# Computational notebook: a minibinder against the curlin strand surface

The target was curlin from Pseudomonas, possibly a single domain of the protein. Curlins are the building blocks of curli, the amyloid fibers that help bacteria form biofilms.

Target sequence: MNTATVLRITTLLAFGLGSGALPAADLMENFDLAGGNADLASPQSVSLDQQALIRQVGEANVALLSQSGQSLLGQIVQNGSDQEAYILQEGVANLASITQQGVGNQAYISQSGAYNQAQIDQVGAYNSASIAQSGEGLNSSITQHGNGLSVQVIQH

The site was a face of stacked β-strands. One target strand, running from Asn61 to Gln70, offered its backbone for pairing, with Val62 and Leu64 as greasy points and Ser66 and Ser68 as small polar ones. Beside it lay target residues Gln50 to Gln56, the loop Gly58 to Ala60, and a further strand carrying Glu84, Tyr86 and Leu88.

The binder was an 88-residue minibinder.

Starting design: MIIRMELDDDRAVLIIKISKDDEVDEDELLEEIKEKLEEMKDYPNRIFIFQIDENDENSQEIAQSVMKLFREFRREVRKERDEYEYDQ

This is the structural model for those sequences.
Amino acid sequence: MNTATVLRITTLLAFGLGSGALPAADLMENFDLAGGNADLASPQSVSLDQQALIRQVGEANVALLSQSGQSLLGQIVQNGSDQEAYILQEGVANLASITQQGVGNQAYISQSGAYNQAQIDQVGAYNSASIAQSGEGLNSSITQHGNGLSVQVIQH
Amino acid sequence: MIIRMELDDDRAVLIIKISKDDEVDEDELLEEIKEKLEEMKDYPNRIFIFQIDENDENSQEIAQSVMKLFREFRREVRKERDEYEYDQ
Repeated sequence: MNTATVLRITTLLAFGLGSGALPAADLMENFDLAGGNADLASPQSVSLDQQALIRQVGEANVALLSQSGQSLLGQIVQNGSDQEAYILQEGVANLASITQQGVGNQAYISQSGAYNQAQIDQVGAYNSASIAQSGEGLNSSITQHGNGLSVQVIQH
Repeated sequence: MIIRMELDDDRAVLIIKISKDDEVDEDELLEEIKEKLEEMKDYPNRIFIFQIDENDENSQEIAQSVMKLFREFRREVRKERDEYEYDQ
């Protein structure tokens, strides 16, 4: 029998997760002023705003996701031991993803502004990665396969 | 406002959600978070989610204060782990 415990913890606001990309057809219907879709013309419940997905498998892993603002998507996936992942997002329409596999890996993403994208992928042991974005439309990714690697990206 | 904690055998999850219509007393919020974090000390796997809908100056101040608590907690847990291993 396997001793590993697999837990899936998802903090997703249902109306924000699968619908981050509203189809342009809905905008075109509003432009056409077609009154036939009363259900679509109803409430503004939401285009939400903050989506967090965290999956964690293994031992002694730490994940932190902090989101301030609108249309933010953060994802952390950890498989292994003694790994730490931190995502801090402020602003609008930022996307961040951390994936860690192995032991003792550390990853940090900090985004301030709008339409920024960051991705960190770590495989191995005791790797360290950091992305800091402050601006608009910035895009970076770090991929580490190895041990004891250290990379930092700062964008303005 | 949502403050939710779930505890399993080896994992603790703390979720905090502040919606735009919530009235927040920062001191009361930080004290409640401190109490929750104290309960999480013995759990090796930890998940923290903090979400605040607004990004105005007051909301940024709240977020910074909450993040300060998380950093202090991380430091405290590491210090206690090192002392435990030394004293064994």

In the starting model, binder strand 3 (Asn45 to Ile52) paired with the target's Asn61–Gln70 strand, while binder helix 2 lay across the target's Leu64, Glu84 and Leu88. Structures and outcomes alike were computed, not measured: the effect of each change was inferred from how a structure prediction model rated the interface. Each mutant was built on the parent, meaning the best design so far, and replaced it only if predicted to be better.

## 1. Asp8Asn with Ile47Phe

The first mutant carried two changes. Binder Asp8, on strand 1, had no steady target contact. Binder Ile47, in the middle of strand 3, sat against the target's Ile54 and Gln56.

In silico, Asp8Asn with Ile47Phe should greatly lower affinity for the target, so the parent stayed as it was. Phe47 still met Ile54 and Gln56 and added Ala63, but the pose shifted, and binder Arg11 and Phe48 lost contacts with the target's Gln56 and Val62. A likely reason is that the aromatic ring was too bulky for this spot, although Asp8Asn was not tested alone.

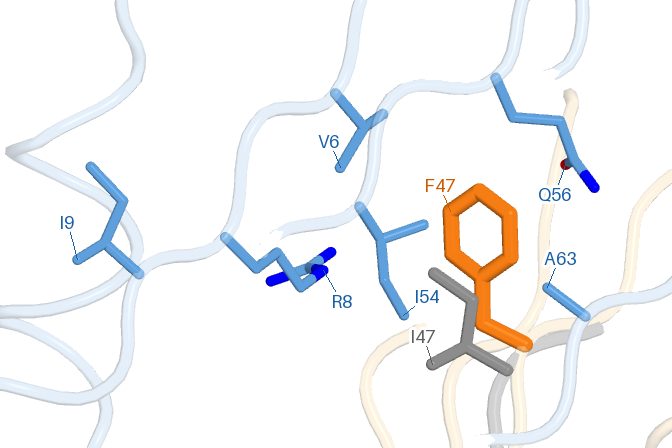
Close-up of Ile47Phe near the target's Val6, Arg8, Ile9, Ile54, Gln56 and Ala63, with the old side chain in gray, the new one in orange and the target's residues in blue. Dashes in these pictures mark polar contacts in a single prediction; the description keeps to bonds found in a majority of the models.

## 2. Arg78Lys

Binder Arg78, on helix 2, formed a salt bridge with the target's Glu84.

The model says Arg78Lys leaves the interface with the target intact, and the parent was kept. Lys78 made no steady contact, so the salt bridge vanished at no predicted cost. Lysine keeps the positive charge, which may be enough near an acidic residue at the rim of the site.

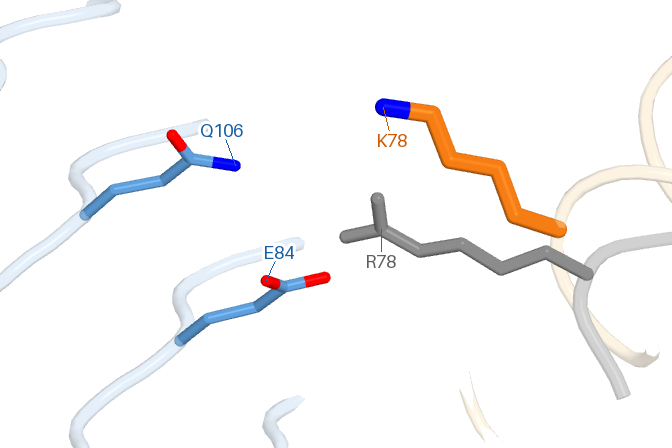
Close-up of Arg78Lys near the target's Glu84 and Gln106.

## 3. Glu54Arg with Arg78Ile

Binder Glu54, in the loop after strand 3, only brushed the target's Ser68 and Gly69. Binder Arg78 again began with its salt bridge to the target's Glu84.

Glu54Arg with Arg78Ile, within the binding region of the binder, was predicted to disfavor binding to the target, and the parent stood. The backbone of Arg54 gained a hydrogen bond to the target's Ser68, Ile78 touched nothing steadily, and the pose shifted. Since Arg78Lys had lost the same salt bridge harmlessly, that loss alone is a poor explanation; the contacts do not settle which change did the damage.

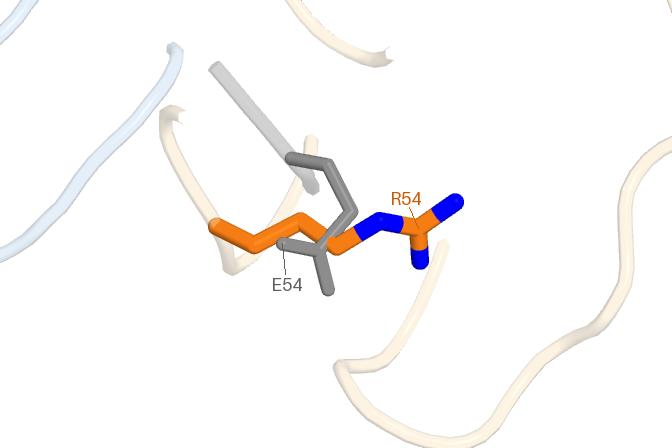
Close-up of Glu54Arg, where no target residue is close enough to be drawn.

## 4. Pro44Ser

Binder Pro44, in the loop leading into strand 3, rested against the target's Ala60.

Pro44Ser is a predicted gain for binding, and this mutant became the new parent. Ser44 kept the contact with Ala60 and added a side-chain hydrogen bond to that residue's backbone. The likely reason is polarity: serine's hydroxyl can hydrogen-bond to an exposed loop backbone, which proline's side chain cannot.

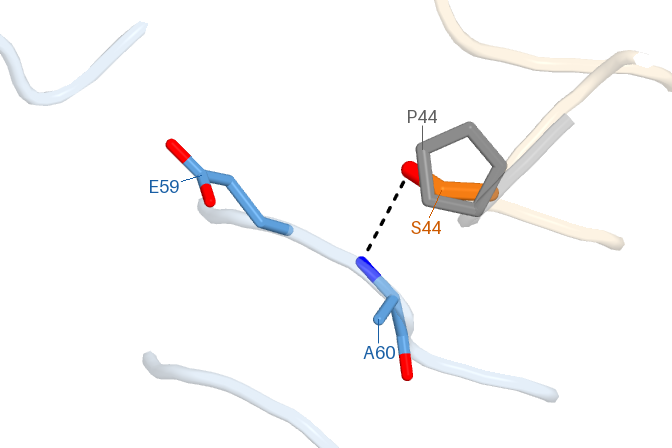
Close-up of Pro44Ser near the target's Glu59 and Ala60.

## 5. Arg4Asn with Phe50Thr

Binder Arg4, on strand 1, had no steady target contact. Binder Phe50, on strand 3, paired through its backbone with the target's Leu65 and Gln67 and laid its ring on Ser66.

Arg4Asn with Phe50Thr leaves predicted binding to the target unchanged, so the Ser44 parent was retained. Asn4 still touched nothing, and Thr50 kept both the backbone pairing and the contact with Ser66. A small polar side chain probably suits a serine neighbor well enough to make up for the lost ring. Binder Lys17 dropped its hydrogen bond to the target's Gln50, without visible penalty.

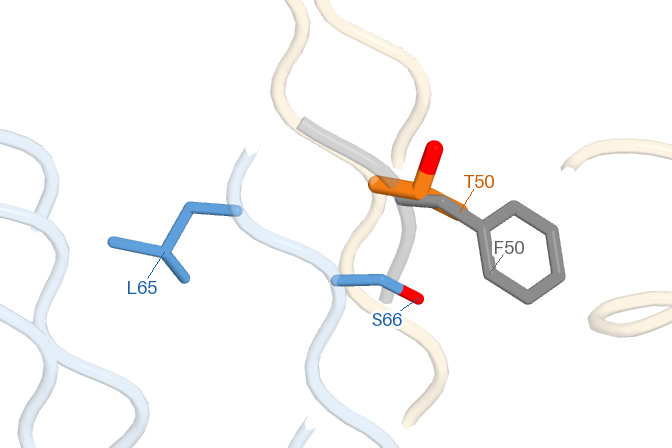
Close-up of Phe50Thr near the target's Leu65 and Ser66.

## 6. Glu54Ile with Phe70Leu

Binder Glu54 still only grazed the target's Ser68 and Gly69. Binder Phe70, on helix 2, pressed its ring against the target's Leu64.

Should Glu54Ile with Phe70Leu be adopted, the target is expected to be held much more weakly; the parent did not change. Ile54 settled on Ser68 and Gly69 and gained a backbone hydrogen bond to Gln70, while Leu70 reached both Leu64 and Leu88. Contacts therefore grew on paper, and they do not explain the large loss. The missing aromatic ring at position 70 is one suspect, a greasy side chain beside polar Ser68 another.

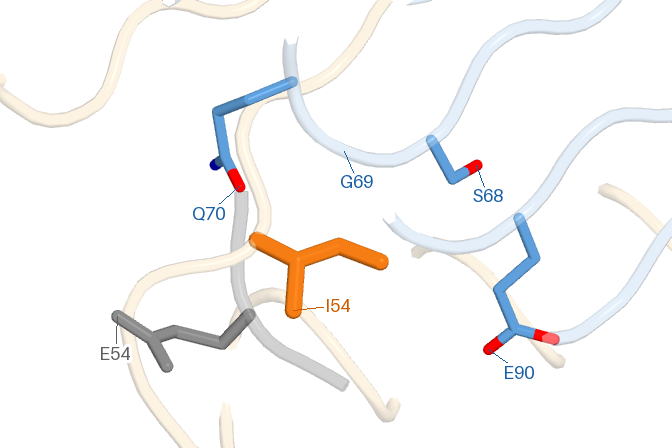
Close-up of Glu54Ile near the target's Ser68, Gly69, Gln70 and Glu90.

## 7. Gln64Arg

Binder Gln64, on helix 2, made no steady contact with the target.

In silico, Gln64Arg should not alter affinity for the target, and the parent was kept. Arg64 found no steady partner either. With no contact before or after, the added positive charge probably had little to act on.

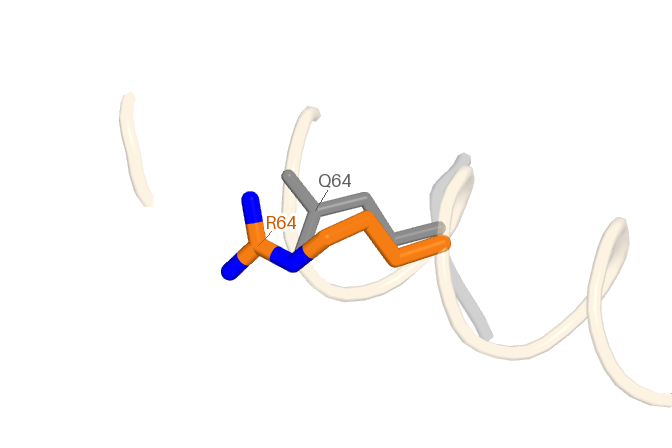
Close-up of Gln64Arg, where no target residue is close enough to be drawn.

## 8. Phe48Val with Glu54Gly

Binder Phe48, on strand 3, covered the target's Val62 and Leu64 and paired through its backbone with Ala63 and Leu65. Binder Glu54 remained a marginal neighbor of the target's Ser68 and Gly69.

The model says Phe48Val with Glu54Gly strengthens the interface with the target, and the pair was carried forward as the new parent. Val48 kept its backbone pairing and its hold on Leu64 but gave up Val62, which binder Arg46 and Phe73 now covered; binder Phe70 also reached Ser66. Gly54 touched nothing steadily. The smaller valine may have left room for the helix to sit closer, but the two changes came together and the credit cannot be divided. The gain came despite lost hydrogen bonds from binder Lys17 and Ser44.

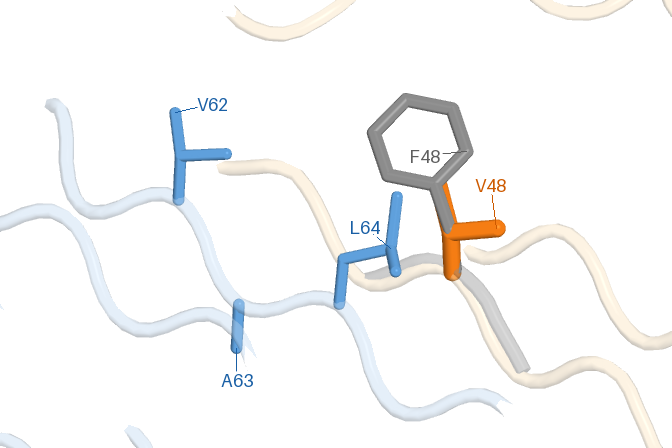
Close-up of Phe48Val near the target's Val62, Ala63 and Leu64.

## 9. Ile52Leu with Arg78Tyr

Binder Ile52, at the end of strand 3, paired through its backbone with the target's Gln67 and Gly69, made another backbone hydrogen bond to Gln50, and rested its side chain on Ser68. In the new parent, binder Arg78 hydrogen-bonded to the target's Gln106.

Ile52Leu with Arg78Tyr, within the binding region of the binder, has a predicted neutral influence on binding to the target, so nothing was carried forward. Leu52 kept every backbone bond but lost the contact with Ser68, and Tyr78 merely skirted Glu84 and Gln106. Leucine matches isoleucine in size and greasiness, which probably explains the tolerance at position 52.

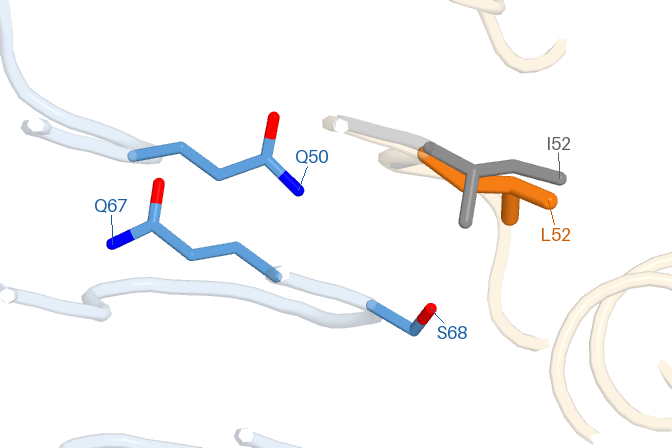
Close-up of Ile52Leu near the target's Gln50, Gln67 and Ser68.

## 10. Arg11His with Phe70Ile

Binder Arg11, on strand 2, lay on the target's Thr5 and hydrogen-bonded to Gln56, to both its side chain and its backbone. Binder Phe70 now touched the target's Leu64 and Ser66.

Arg11His with Phe70Ile is a large predicted loss for binding, and the parent held its place. His11 was left with only a faint contact to Gln56. Ile70 kept Leu64 and met Tyr86 but lost Ser66, while the pose shifted and binder Phe73 came off Val62. The shorter histidine and the missing ring at position 70 are both plausible causes, and this mutant cannot separate them.

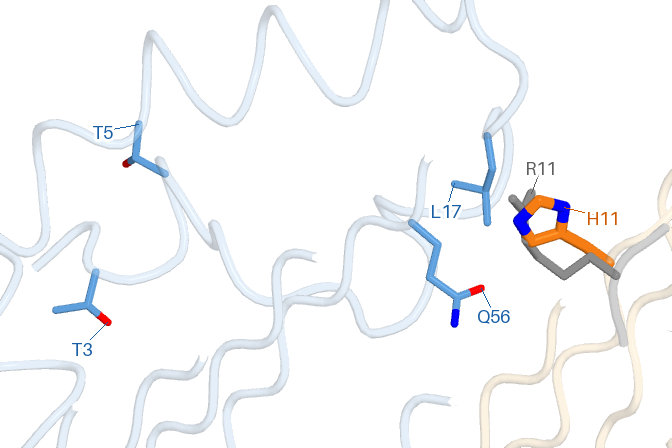
Close-up of Arg11His near the target's Thr3, Thr5, Leu17 and Gln56.

## 11. Val48Ile with Ile49Leu

Binder Val48 paired with the target's Ala63 and Leu65 and covered Leu64. Its neighbor Ile49, facing the other way on strand 3, nestled among the target's Ile9, Ala52 and Ile54.

Val48Ile with Ile49Leu leaves predicted binding to the target unchanged, and the parent was not replaced. Ile48 repeated all of valine's contacts; Leu49 kept Ile9 and Ala52 but exchanged Ile54 for Leu65. Each swap put one aliphatic side chain in place of another, which likely explains why a shift in pose cost nothing.

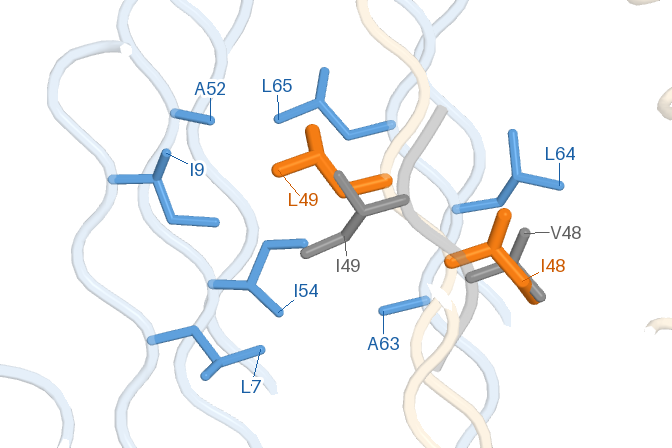
Close-up of Val48Ile and Ile49Leu near the target's Leu7, Ile9, Ala52, Ile54, Ala63, Leu64 and Leu65.

## 12. Lys17His

Binder Lys17, at the end of strand 2, had no steady target contact in this parent.

Should Lys17His be adopted, the target is expected to be held equally tightly, so the parent remained. His17 came to rest on the target's Thr11. One new contact at the margin was probably too little to matter.

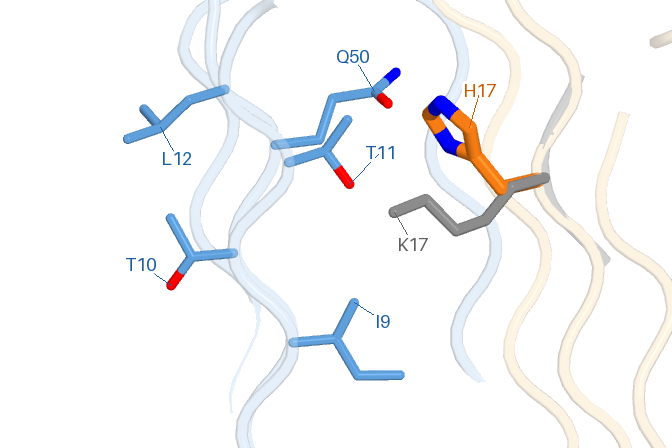
Close-up of Lys17His near the target's Ile9, Thr10, Thr11, Leu12 and Gln50.

## 13. Arg11Glu with Asp53Glu

Binder Arg11 had its contacts with the target's Thr5 and Gln56. Binder Asp53, in the loop after strand 3, made a backbone hydrogen bond to the target's Gln70.

In silico, Arg11Glu with Asp53Glu should not alter affinity for the target, and the parent was kept. Glu11 left Gln56 and lay on Leu7; Glu53 lost its backbone bond and hovered near Gly16, Gln50 and Gly69. The contacts do not explain why this came free of charge, but it suggests that arginine's hydrogen bonds to Gln56 are not essential.

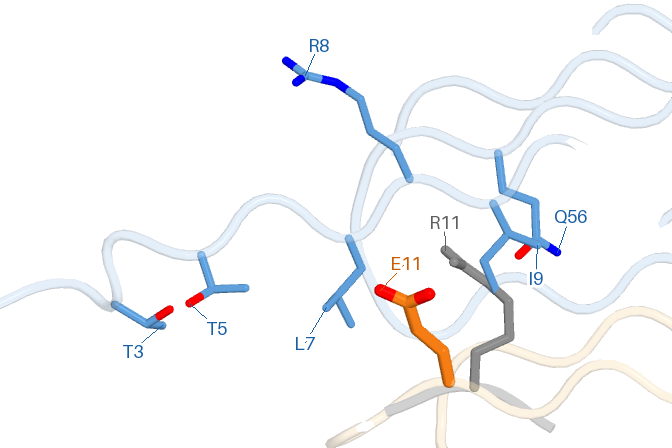
Close-up of Arg11Glu near the target's Thr3, Thr5, Leu7, Arg8, Ile9 and Gln56.

## 14. Gly54Ala

Binder Gly54, in the loop after strand 3, had no steady target contact.

The model says Gly54Ala leaves the interface with the target intact, and the glycine parent was retained. Ala54 touched the target's Ser68, and neighboring binder Asp53 gained a hydrogen bond to Gln50. A single methyl group is probably small enough to be tolerated here without adding much.

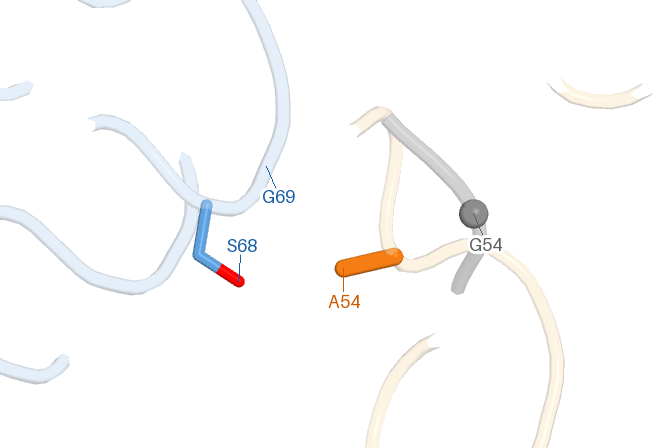
Close-up of Gly54Ala near the target's Ser68 and Gly69.

## 15. Phe70Tyr

Binder Phe70, tested alone this time, sat on the target's Leu64 and Ser66.

Phe70Tyr, within the binding region of the binder, was predicted to disfavor binding to the target, and the parent stood. Tyr70 kept Leu64 and gained Tyr86 but lost Ser66; the pose shifted, and binder Phe73 lost both Val62 and Leu64. The ring was still there, so the likely fault is the added hydroxyl, a polar group in a greasy patch.

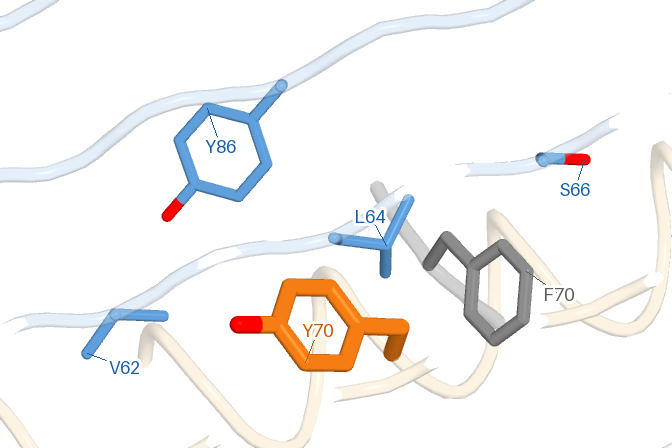
Close-up of Phe70Tyr near the target's Val62, Leu64, Ser66 and Tyr86.

## 16. Ile47Glu with Asp53Asn

Binder Ile47 sat against the target's Ile54 and Gln56, and binder Asp53 held its backbone hydrogen bond to Gln70.

Ile47Glu with Asp53Asn is a large predicted loss for binding, and the parent was unchanged. The model could not place this mutant on the target with any certainty, so there are no new contacts to read. A charged side chain facing Ile54 is the likelier culprit, though Asp53Asn was never isolated.

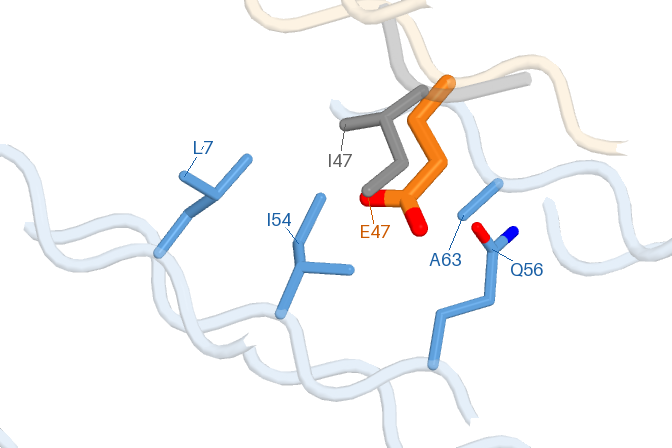
Close-up of Ile47Glu, laid onto the earlier design's pose, near the target's Leu7, Ile54, Gln56 and Ala63.

## 17. Ile52Gln

Binder Ile52 had its backbone bonds to the target's Gln50, Gln67 and Gly69, and its side chain on Ser68.

Ile52Gln weakens predicted binding to the target, so the parent was kept. Gln52 held on to Gln67 and Gly69 and even gained a hydrogen bond to Ser68, but it lost the backbone bond to Gln50 as the pose shifted. Since leucine had been tolerated here, the polarity of glutamine is the probable problem.

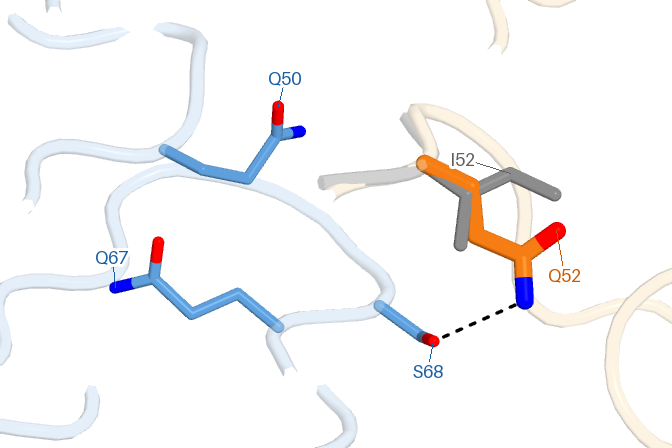
Close-up of Ile52Gln near the target's Gln50, Gln67 and Ser68.

## 18. Phe50Met

Binder Phe50 paired with the target's Leu65 and Gln67 and covered Ser66.

Should Phe50Met be adopted, the target is expected to be held more weakly, and the parent was not displaced. Met50 showed the same contacts as phenylalanine, so they do not explain the loss. Methionine offers neither an aromatic ring nor threonine's hydroxyl beside Ser66, which may be why it fared worse than either.

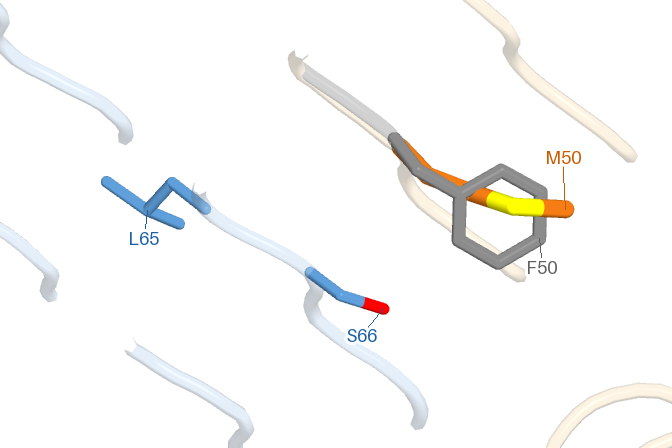
Close-up of Phe50Met near the target's Leu65 and Ser66.

## The best design

The best design overall was the mutant from trial 8, predicted to bind better than the starting design. It differs from that design by Pro44Ser, Phe48Val and Glu54Gly.

Final sequence: MIIRMELDDDRAVLIIKISKDDEVDEDELLEEIKEKLEEMKDYSNRIVIFQIDGNDENSQEIAQSVMKLFREFRREVRKERDEYEYDQ

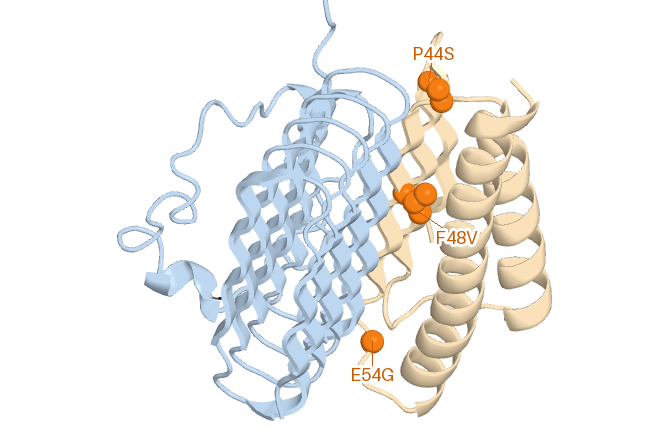
The whole final complex, with the target in pale blue, the binder in pale orange and the side chains that differ from the start as orange spheres.

## What this target wants from a binder

The predictions favor a binder strand that pairs with the target's Asn61–Gln70 strand and presents mostly greasy side chains. Position 47, against the target's Ile54, appears to want a mid-sized aliphatic residue: both phenylalanine and glutamate came with large losses, though each had a partner change. Position 48 suits valine, with isoleucine apparently equal, and position 49 accepts isoleucine or leucine. Position 52 favors an aliphatic side chain over glutamine. Position 50, over Ser66, takes phenylalanine or apparently threonine, but not methionine.

On the helix, Phe70 is the residue to protect. Tyrosine alone weakened predicted binding, and leucine and isoleucine both appeared in mutants with large losses. The target's Leu64 seems to call for an aromatic ring without a polar group.

The loops favor small residues. Serine at 44 helped on its own, although its hydrogen bond to Ala60 was absent from the final model, so the contact itself may not be the whole reason. Glycine at 54 arrived with Val48 and cannot claim separate credit, but alanine matched it, while arginine and isoleucine appeared only in losing pairs.

The rim is forgiving. Positions 17 and 64 tolerated single changes, and position 78 accepted lysine, and tyrosine in a pair. Position 11 is less certain: glutamate was tolerated in one pair, while histidine was part of a large loss. What the predictions advise against is charge or excess bulk at position 47, polar groups at 52 and 70, and trusting a new contact as proof of a better interface, since several mutants gained contacts and still lost ground.